A phenylalanine in a loop forms the hub of the binding site examined here, on a ParB N-terminal domain-containing protein from Candidatus Micrarchaeota. The binder is a nanobody, numbered sequentially along its chain, as is the target. All structures and effects below are a structural model's predictions, plausible but untested by experiment.

Target sequence: MRFHIVCISELKGHEFPEQSRVDELERDLRKRGTLLKPIVADRGTKVILDGHCRCDALRRLGCSKVAVRFVDYSSGEIEVRRWSGGEITKEEVLEAGMRGILMKPKTSKHMIIRDGRRLHISRICRNEHIPLAKLS

Starting nanobody: QVQLQESGGGLVQAGGSLRLSCAASGSILSSNSVGWYRQAPGKEREFVAAITPGGNTAYADSVKGRFTISRDNAKNTVYLQMNSLKPEDTAVYYCAVASPYGGGIDYWGQGTQVTVSS

Co-folded model of the target and the binder:
């Protein structure tokens, strides 16, 4: 499994971050000194699929970079749903990110199919413990 | 240095209305998605409403139908009209400018206090 360290400015968010989660992550990052896992973004568009709050927390700490695992969002293995239970499409997520039309927090929930099981997409990332010094 | 200035907060009785304003210099409020967040005593800061450069809006469920976000590009100002106010709307309200890239918030205002008495 590979991840890349990229400038946060190269990625596109599609949701406003949930500030309570950003606060938790900022405290964890400051105390631990490492980013545990890469975030997940679409390779082709650079739209963030999972990690809006981590990016915001890193920026609060003065970091300009983030570790990211790129995926092919067009893959049939990746699904998106609303947290609320309604429908949402990959096209809507990509349009939001590409056009800067940010959705409210906790709108999209990304899943990946592995061995017939539907798992949250963050499960494709391992703990990597990336030092914040490498993300400055 | 970009600074966001909220105004329009105050004390109001339940059922009343207030209009919050967020002003900045330049085009930052017309060129970016702008959100309102609020933080009640002892609680985490939470999303309230947002407006995109194209005029699309989004609202937290708790305020939908009661609050309206709008933008006046000539004045470089974003407004939050708050109607049918409830005691649970009591909070400090913050204007936030979202990053066009990378996700997250580029700029925060200092906040304006809204207090709704029963």
């Amino acid at each position: 499994m590979r991840f890349h360290i990229v400038c946060i400015s190269e990625l596109k968010g599609h949701e406003f971050p949930e500030q309570s989660r950003v606060d938790e992550l900022e405290r964890d990052l400051r105390k631990r000194g490492t980013l545990l896992k890469p975030i997940v973004a679409d390779r082709g568009t650079k739209v963030i699929l999972d990690g809006h709050c981590r990016c915001d927390a890193l920026r609060r700490l003065g970091c300009s970079k983030v570790a990211v695992r790129f995926v092919d969002y067009s893959s049939g293995e990746i699904e998106v749903r609303r947290w609320s239970g309604g429908e949402i499409t990959k096209e809507e997520v990509l349009e939001a990110g590409m056009r800067g039309i940010l959705m409210k927090p906790k709108t999209s929930k990304h899943m990946i199919i592995r061995d017939g099981r539907r798992l949250h997409i963050s499960r494709i990332c391992r703990n990597e413990h990336i030092p914040l010094a490498k993300l400055s | 240095q970009v600074q966001l200035q909220e105004s329009g907060g105050g004390l109001v009785q339940a059922g009343g209305s207030l209009r919050l304003s967020c002003a900045a210099s330049g085009s930052i409020l017309s060129s970016n998605s702008v959100g309102w967040y609020r933080q009640a005593p002892g609680k985490e800061r939470e999303f309230v409403a947002a407006i995109t450069p194209g005029g699309n809006t989004a609202y937290a469920d708790s305020v939908k139908g009661r609050f309206t976000i709008s933008r006046d590009n000539a004045k470089n100002t974003v407004y939050l009209q708050m109607n049918s106010l409830k005691p649970e709307d009591t909070a400090v309200y913050y204007c936030a400018v979202a990053s066009p890239y990378g996700g997250g918030i580029d700029y925060w205002g200092q906040g304006t206090q809204v207090t709704v008495s029963s």

That phenylalanine, F16, is initially surrounded by the binder's S33, Y37, F47, A50, A98 and I105. The binder's CDR3 loop also reaches helical target residues, including D56 and R59.

## Variant 1: I105K

The binder's I105, in CDR3, rests against target F16 and P17, and its backbone hydrogen-bonds to D56. With I105K, predicted binding goes down. The variant cannot be placed reliably, probably because a charged lysine suits this nonpolar patch poorly.

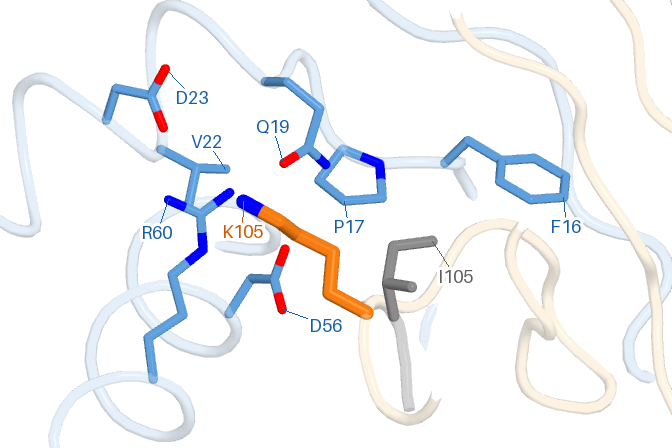
I105K, laid onto the earlier design's pose near target F16, P17 and D56, with the old side chain gray, the new one orange and target residues blue. The close-ups each come from a single predicted structure, whose polar contacts are dashed; a bond that most other predictions lack is treated as absent in the text.

## Variant 2: N56E

In CDR2, N56 only grazes target I101. N56E appears to have no effect on modelled binding. The glutamate is equally peripheral, which may explain why its charge is tolerated, and the swap is not kept.

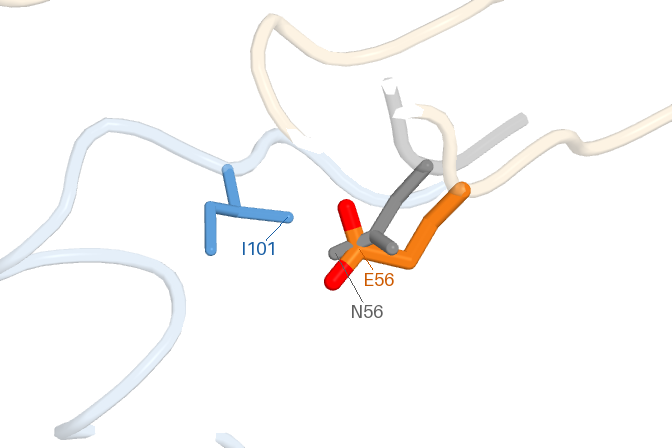
N56E beside target I101.

## Variant 3: G35I

G35, in CDR1, makes marginal contact with target F16. Introduced into the starting design, G35I impairs predicted binding. No dependable binding arrangement emerges, suggesting that isoleucine takes space the target's ring needs.

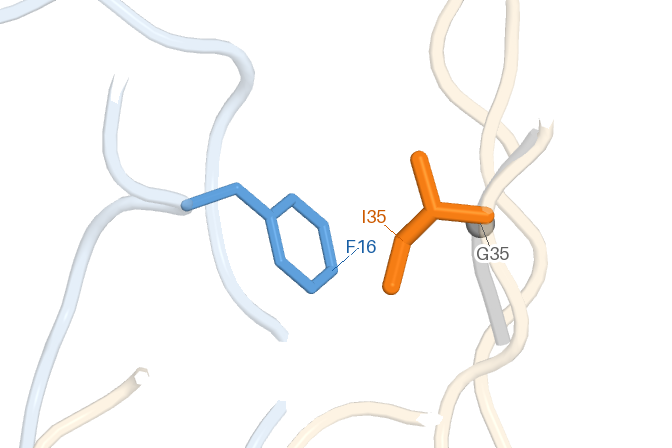
G35I beside target F16.

## Variant 4: G103E/D106E

In CDR3, G103 brushes target G13 and I48, while D106 forms a salt bridge with R59. Computed binding falls with G103E/D106E, and the binder's position becomes uncertain. Crowding at 103 or a misaligned salt bridge could be responsible, but the pair does not distinguish them.

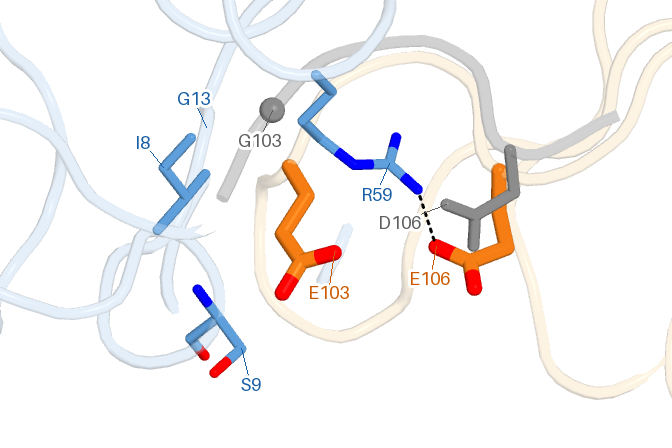
G103E/D106E with target G13 and R59.

## Variant 5: G104D

The binder's G104 lightly touches target P17 and D56. G104D appears to weaken binding in the model, which finds no convincing fit. Repulsion between the new carboxylate and D56 is a plausible cause.

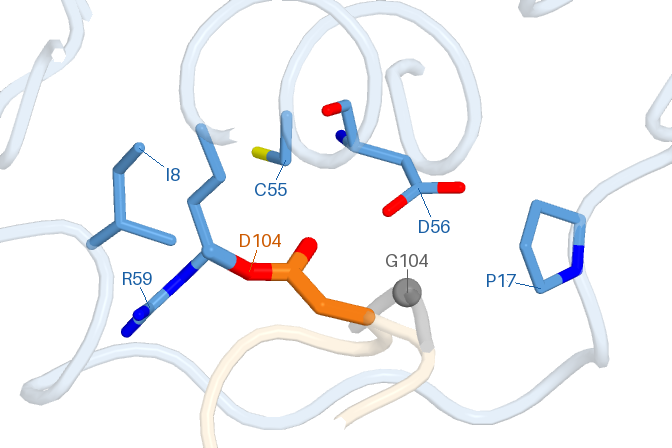
G104D near target P17, D56 and R59.

## Variant 6: S33N

In CDR1, S33 lies against target F16 and hydrogen-bonds to the backbone of target G100. Placed in the starting design, S33N greatly boosts predicted binding and is carried forward.

Asparagine retains both contacts, and adds packing and a backbone hydrogen bond with target L102. Its longer amide side chain probably bridges the loop better than serine can. Elsewhere, the binder's P100 engages target G13 and G100, and its E44 pairs with R27, although its Y101 loses contact with S9.

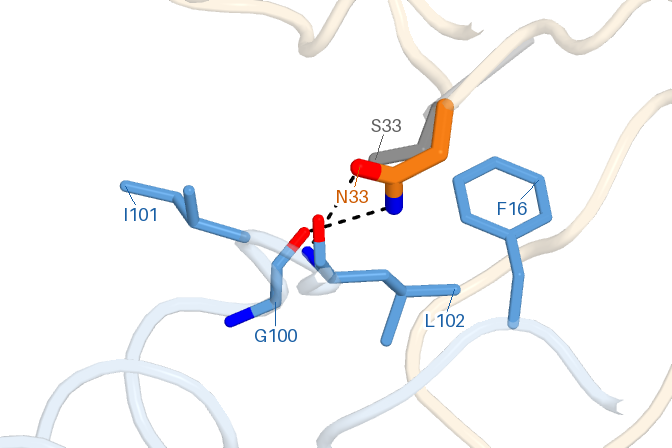
S33N with target F16, G100 and L102.

## Variant 7: T52S

T52, in CDR2, sits against target I101. With T52S, predicted binding rises sharply, making this the best design so far.

Serine keeps the contact, and the binder's N56 now also settles against I101, while the E44 salt bridge to target R27 disappears. Removing a methyl group may let CDR2 fit more closely, though the contacts hardly explain so large a gain.

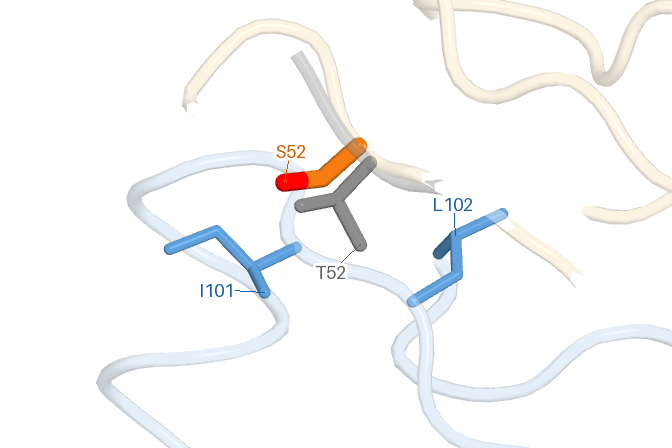
T52S beside target I101 and L102.

## Variant 8: N33A

The binder's N33 touches target F16 and L102 and hydrogen-bonds to the backbone at G100 and L102. N33A appears to impair modelled binding. Alanine preserves the packing but loses the hydrogen bonds, suggesting that the amide supplies much of asparagine's advantage.

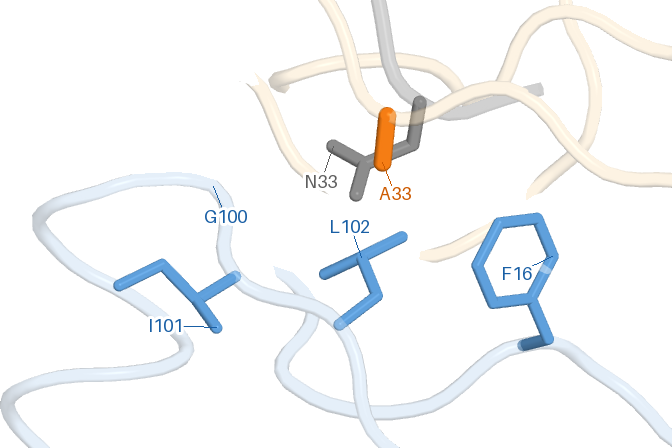
N33A with target F16, G100 and L102.

## Variant 9: G103S/I105F

The backbone of the binder's G103 now hydrogen-bonds to target R59, while I105 contacts F16, P17 and D56. Applied to the best design so far, G103S/I105F severely reduces predicted binding, and no reliable complex results. The loop may need glycine's flexibility, or the phenyl ring may be too bulky; neither swap is tested alone.

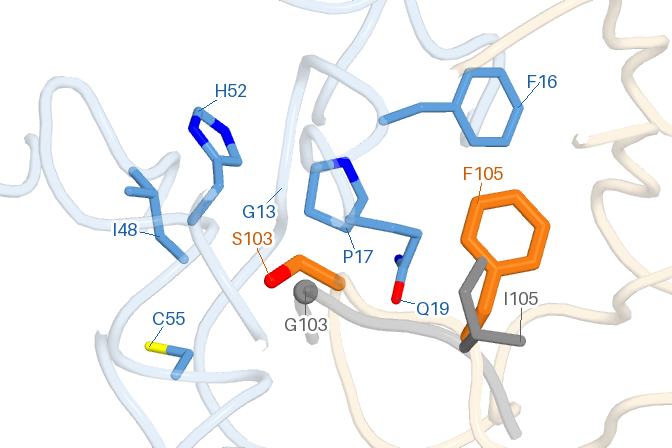
G103S/I105F near target G13, F16 and P17.

## Variant 10: G35I

G35 still only skims target F16, now in a binder carrying S33N/T52S. With G35I on this background, computed binding drops steeply.

Isoleucine does press against F16, but the binder's Y37 loses that ring, and N33 loses its packing and hydrogen bond with target L102. The added bulk seems to displace more valuable contacts than it supplies.

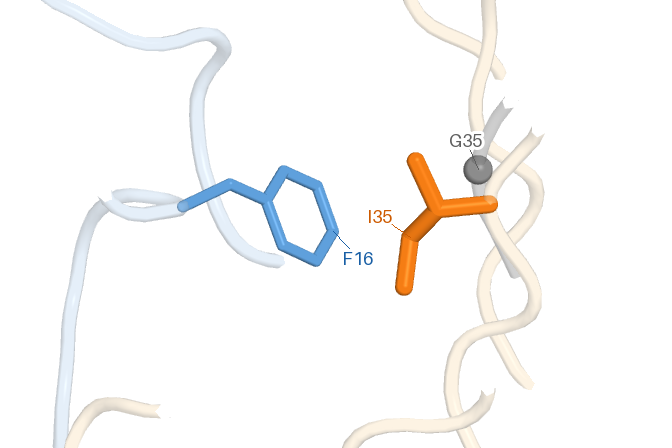
G35I and target F16.

## Variant 11: G35F

G35F puts an aromatic ring in place of the same glycine at the edge of target F16. It appears to damage modelled binding heavily, leaving the binder without a well-defined placement. As with isoleucine, the likely problem is filling space that F16 requires.

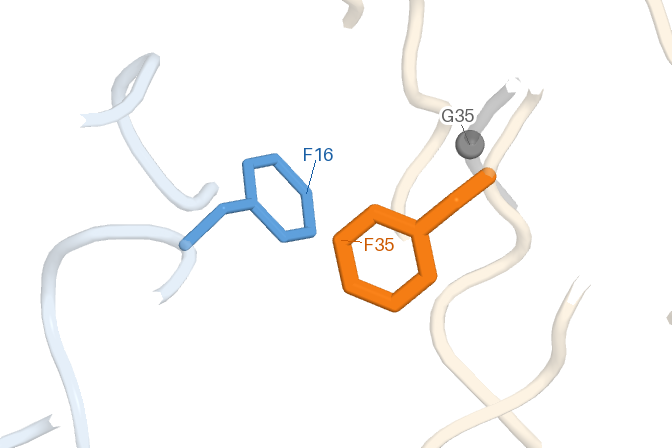
G35F beside target F16.

## Variant 12: S99L/G104Y

In CDR3, S99 has only slight contact with target R59, as G104 does with P17, D56 and R59. Added to the best design so far, S99L/G104Y strongly impairs predicted binding.

Leucine finds no consistent partner. Tyrosine lies against target I8, D56 and R59, but the binder's G103 loses its hydrogen bond to R59. Either larger side chain could be distorting the loop.

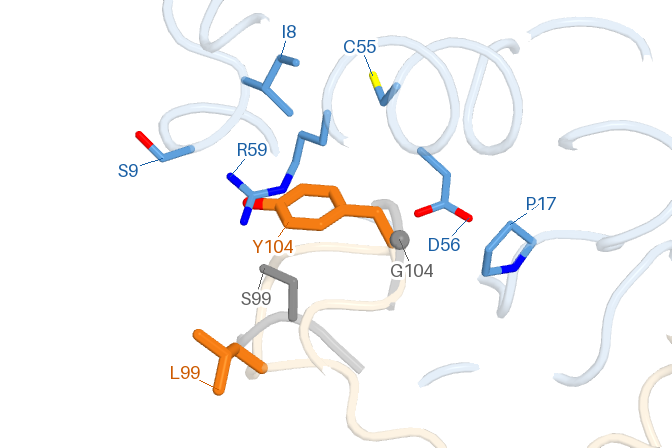
S99L/G104Y near target I8, D56 and R59.

## Variant 13: G104Q

G104Q changes only the binder's glycine that borders target P17, D56 and R59. Predicted binding stays about level, and the swap is set aside. Glutamine packs against D56 and R59, perhaps offsetting the loss of the hydrogen bond from the binder's G103. There seems to be room here for a neutral side chain.

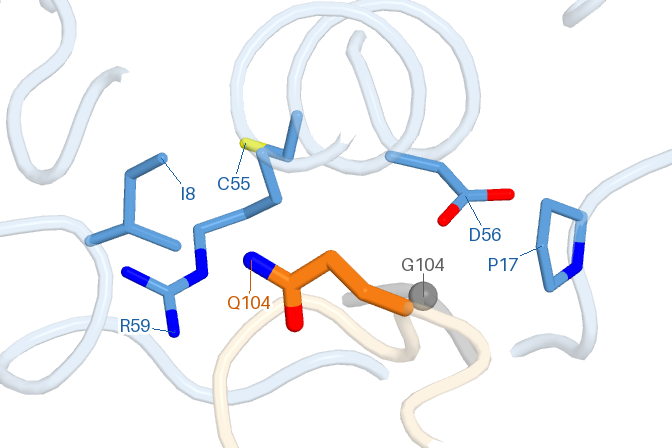
G104Q near target D56 and R59.

## Variant 14: A58N/Y101S

A58, in CDR2, grazes target K104, while Y101, in CDR3, contacts target S9 in the best design so far. A58N/Y101S appears to leave modelled binding essentially unchanged and is not retained. Asparagine hydrogen-bonds to the backbone of target L102, and serine to that of S9. These bonds may merely compensate for the lost tyrosine packing.

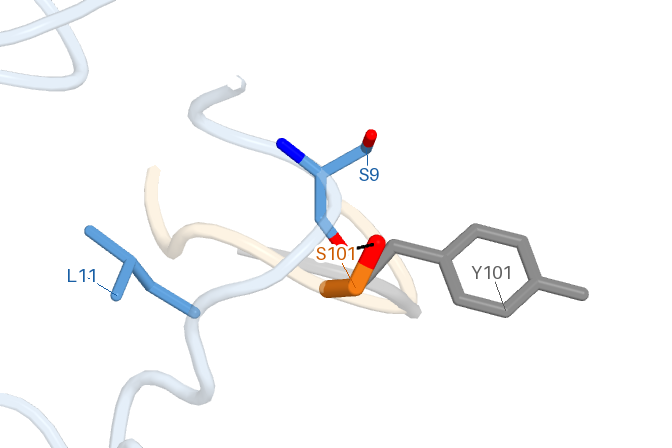
Y101S with target S9 and L11.

## Variant 15: G104A/I105L

The binder's G104 borders target P17, D56 and R59, and I105 leans on F16 and P17, its backbone bonded to D56. Made in the best design so far, G104A/I105L greatly weakens predicted binding, and the model cannot settle on a fit. Since position 104 tolerates glutamine, leucine's different branching is the likelier cause, although the pair cannot establish this.

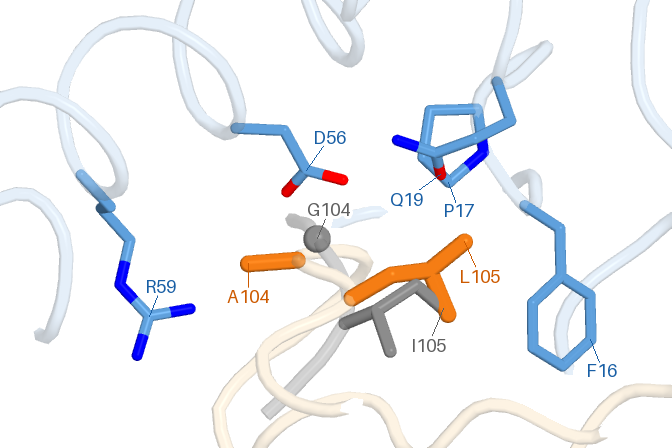
G104A/I105L near target F16, P17 and D56.

## Variant 16: G104V/D106I

The binder's G104 sits loosely by target P17, D56 and R59, and D106 forms its salt bridge with R59. With G104V/D106I, predicted binding climbs substantially, and both swaps are kept.

Valine nestles against target C55, D56 and R59, and isoleucine lies against R59. The salt bridge and the binder's G103 hydrogen bond are both lost. Nonpolar packing along the helix, including arginine's hydrocarbon stem, plausibly outweighs these exposed polar interactions, though neither swap can be credited alone.

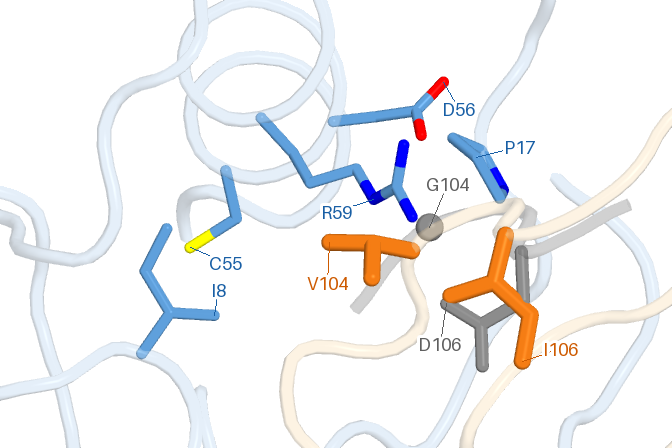
G104V/D106I with target C55, D56 and R59.

## The final design

The best design overall carries S33N/T52S/G104V/D106I. It has a confidently modelled interface and is predicted to bind far better than the starting nanobody.

Final nanobody: QVQLQESGGGLVQAGGSLRLSCAASGSILSSNNVGWYRQAPGKEREFVAAISPGGNTAYADSVKGRFTISRDNAKNTVYLQMNSLKPEDTAVYYCAVASPYGGVIIYWGQGTQVTVSS

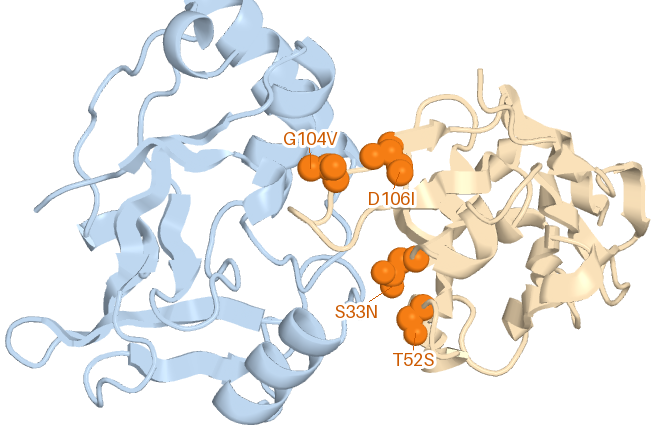
The final complex, with the target pale blue, the binder pale orange and side chains that differ from the start as orange spheres.

## What the target wants

The predictions favor enclosing target F16 with the binder's Y37, F47, A50, A98 and I105, while glycine at 35 leaves room for the ring. They prefer asparagine at binder position 33, bonding to the backbone of target G100 and L102, and a small serine at 52 beside target I101. Against the helix bearing C55, D56 and R59, they favor branched nonpolar side chains at binder positions 104 and 106, taken together.

The final model also retains the binder's D61 salt bridge to target K104, its R45 and W108 against Q19, and backbone bonds from CDR3 to L11 and G13, although no variant swaps the residues making these contacts. In the binder, the predictions argue against bulk at 35, aspartate at 104 and lysine at 105. They also counsel keeping G103 and I105, since every variant altering either fares worse, though mostly alongside another swap.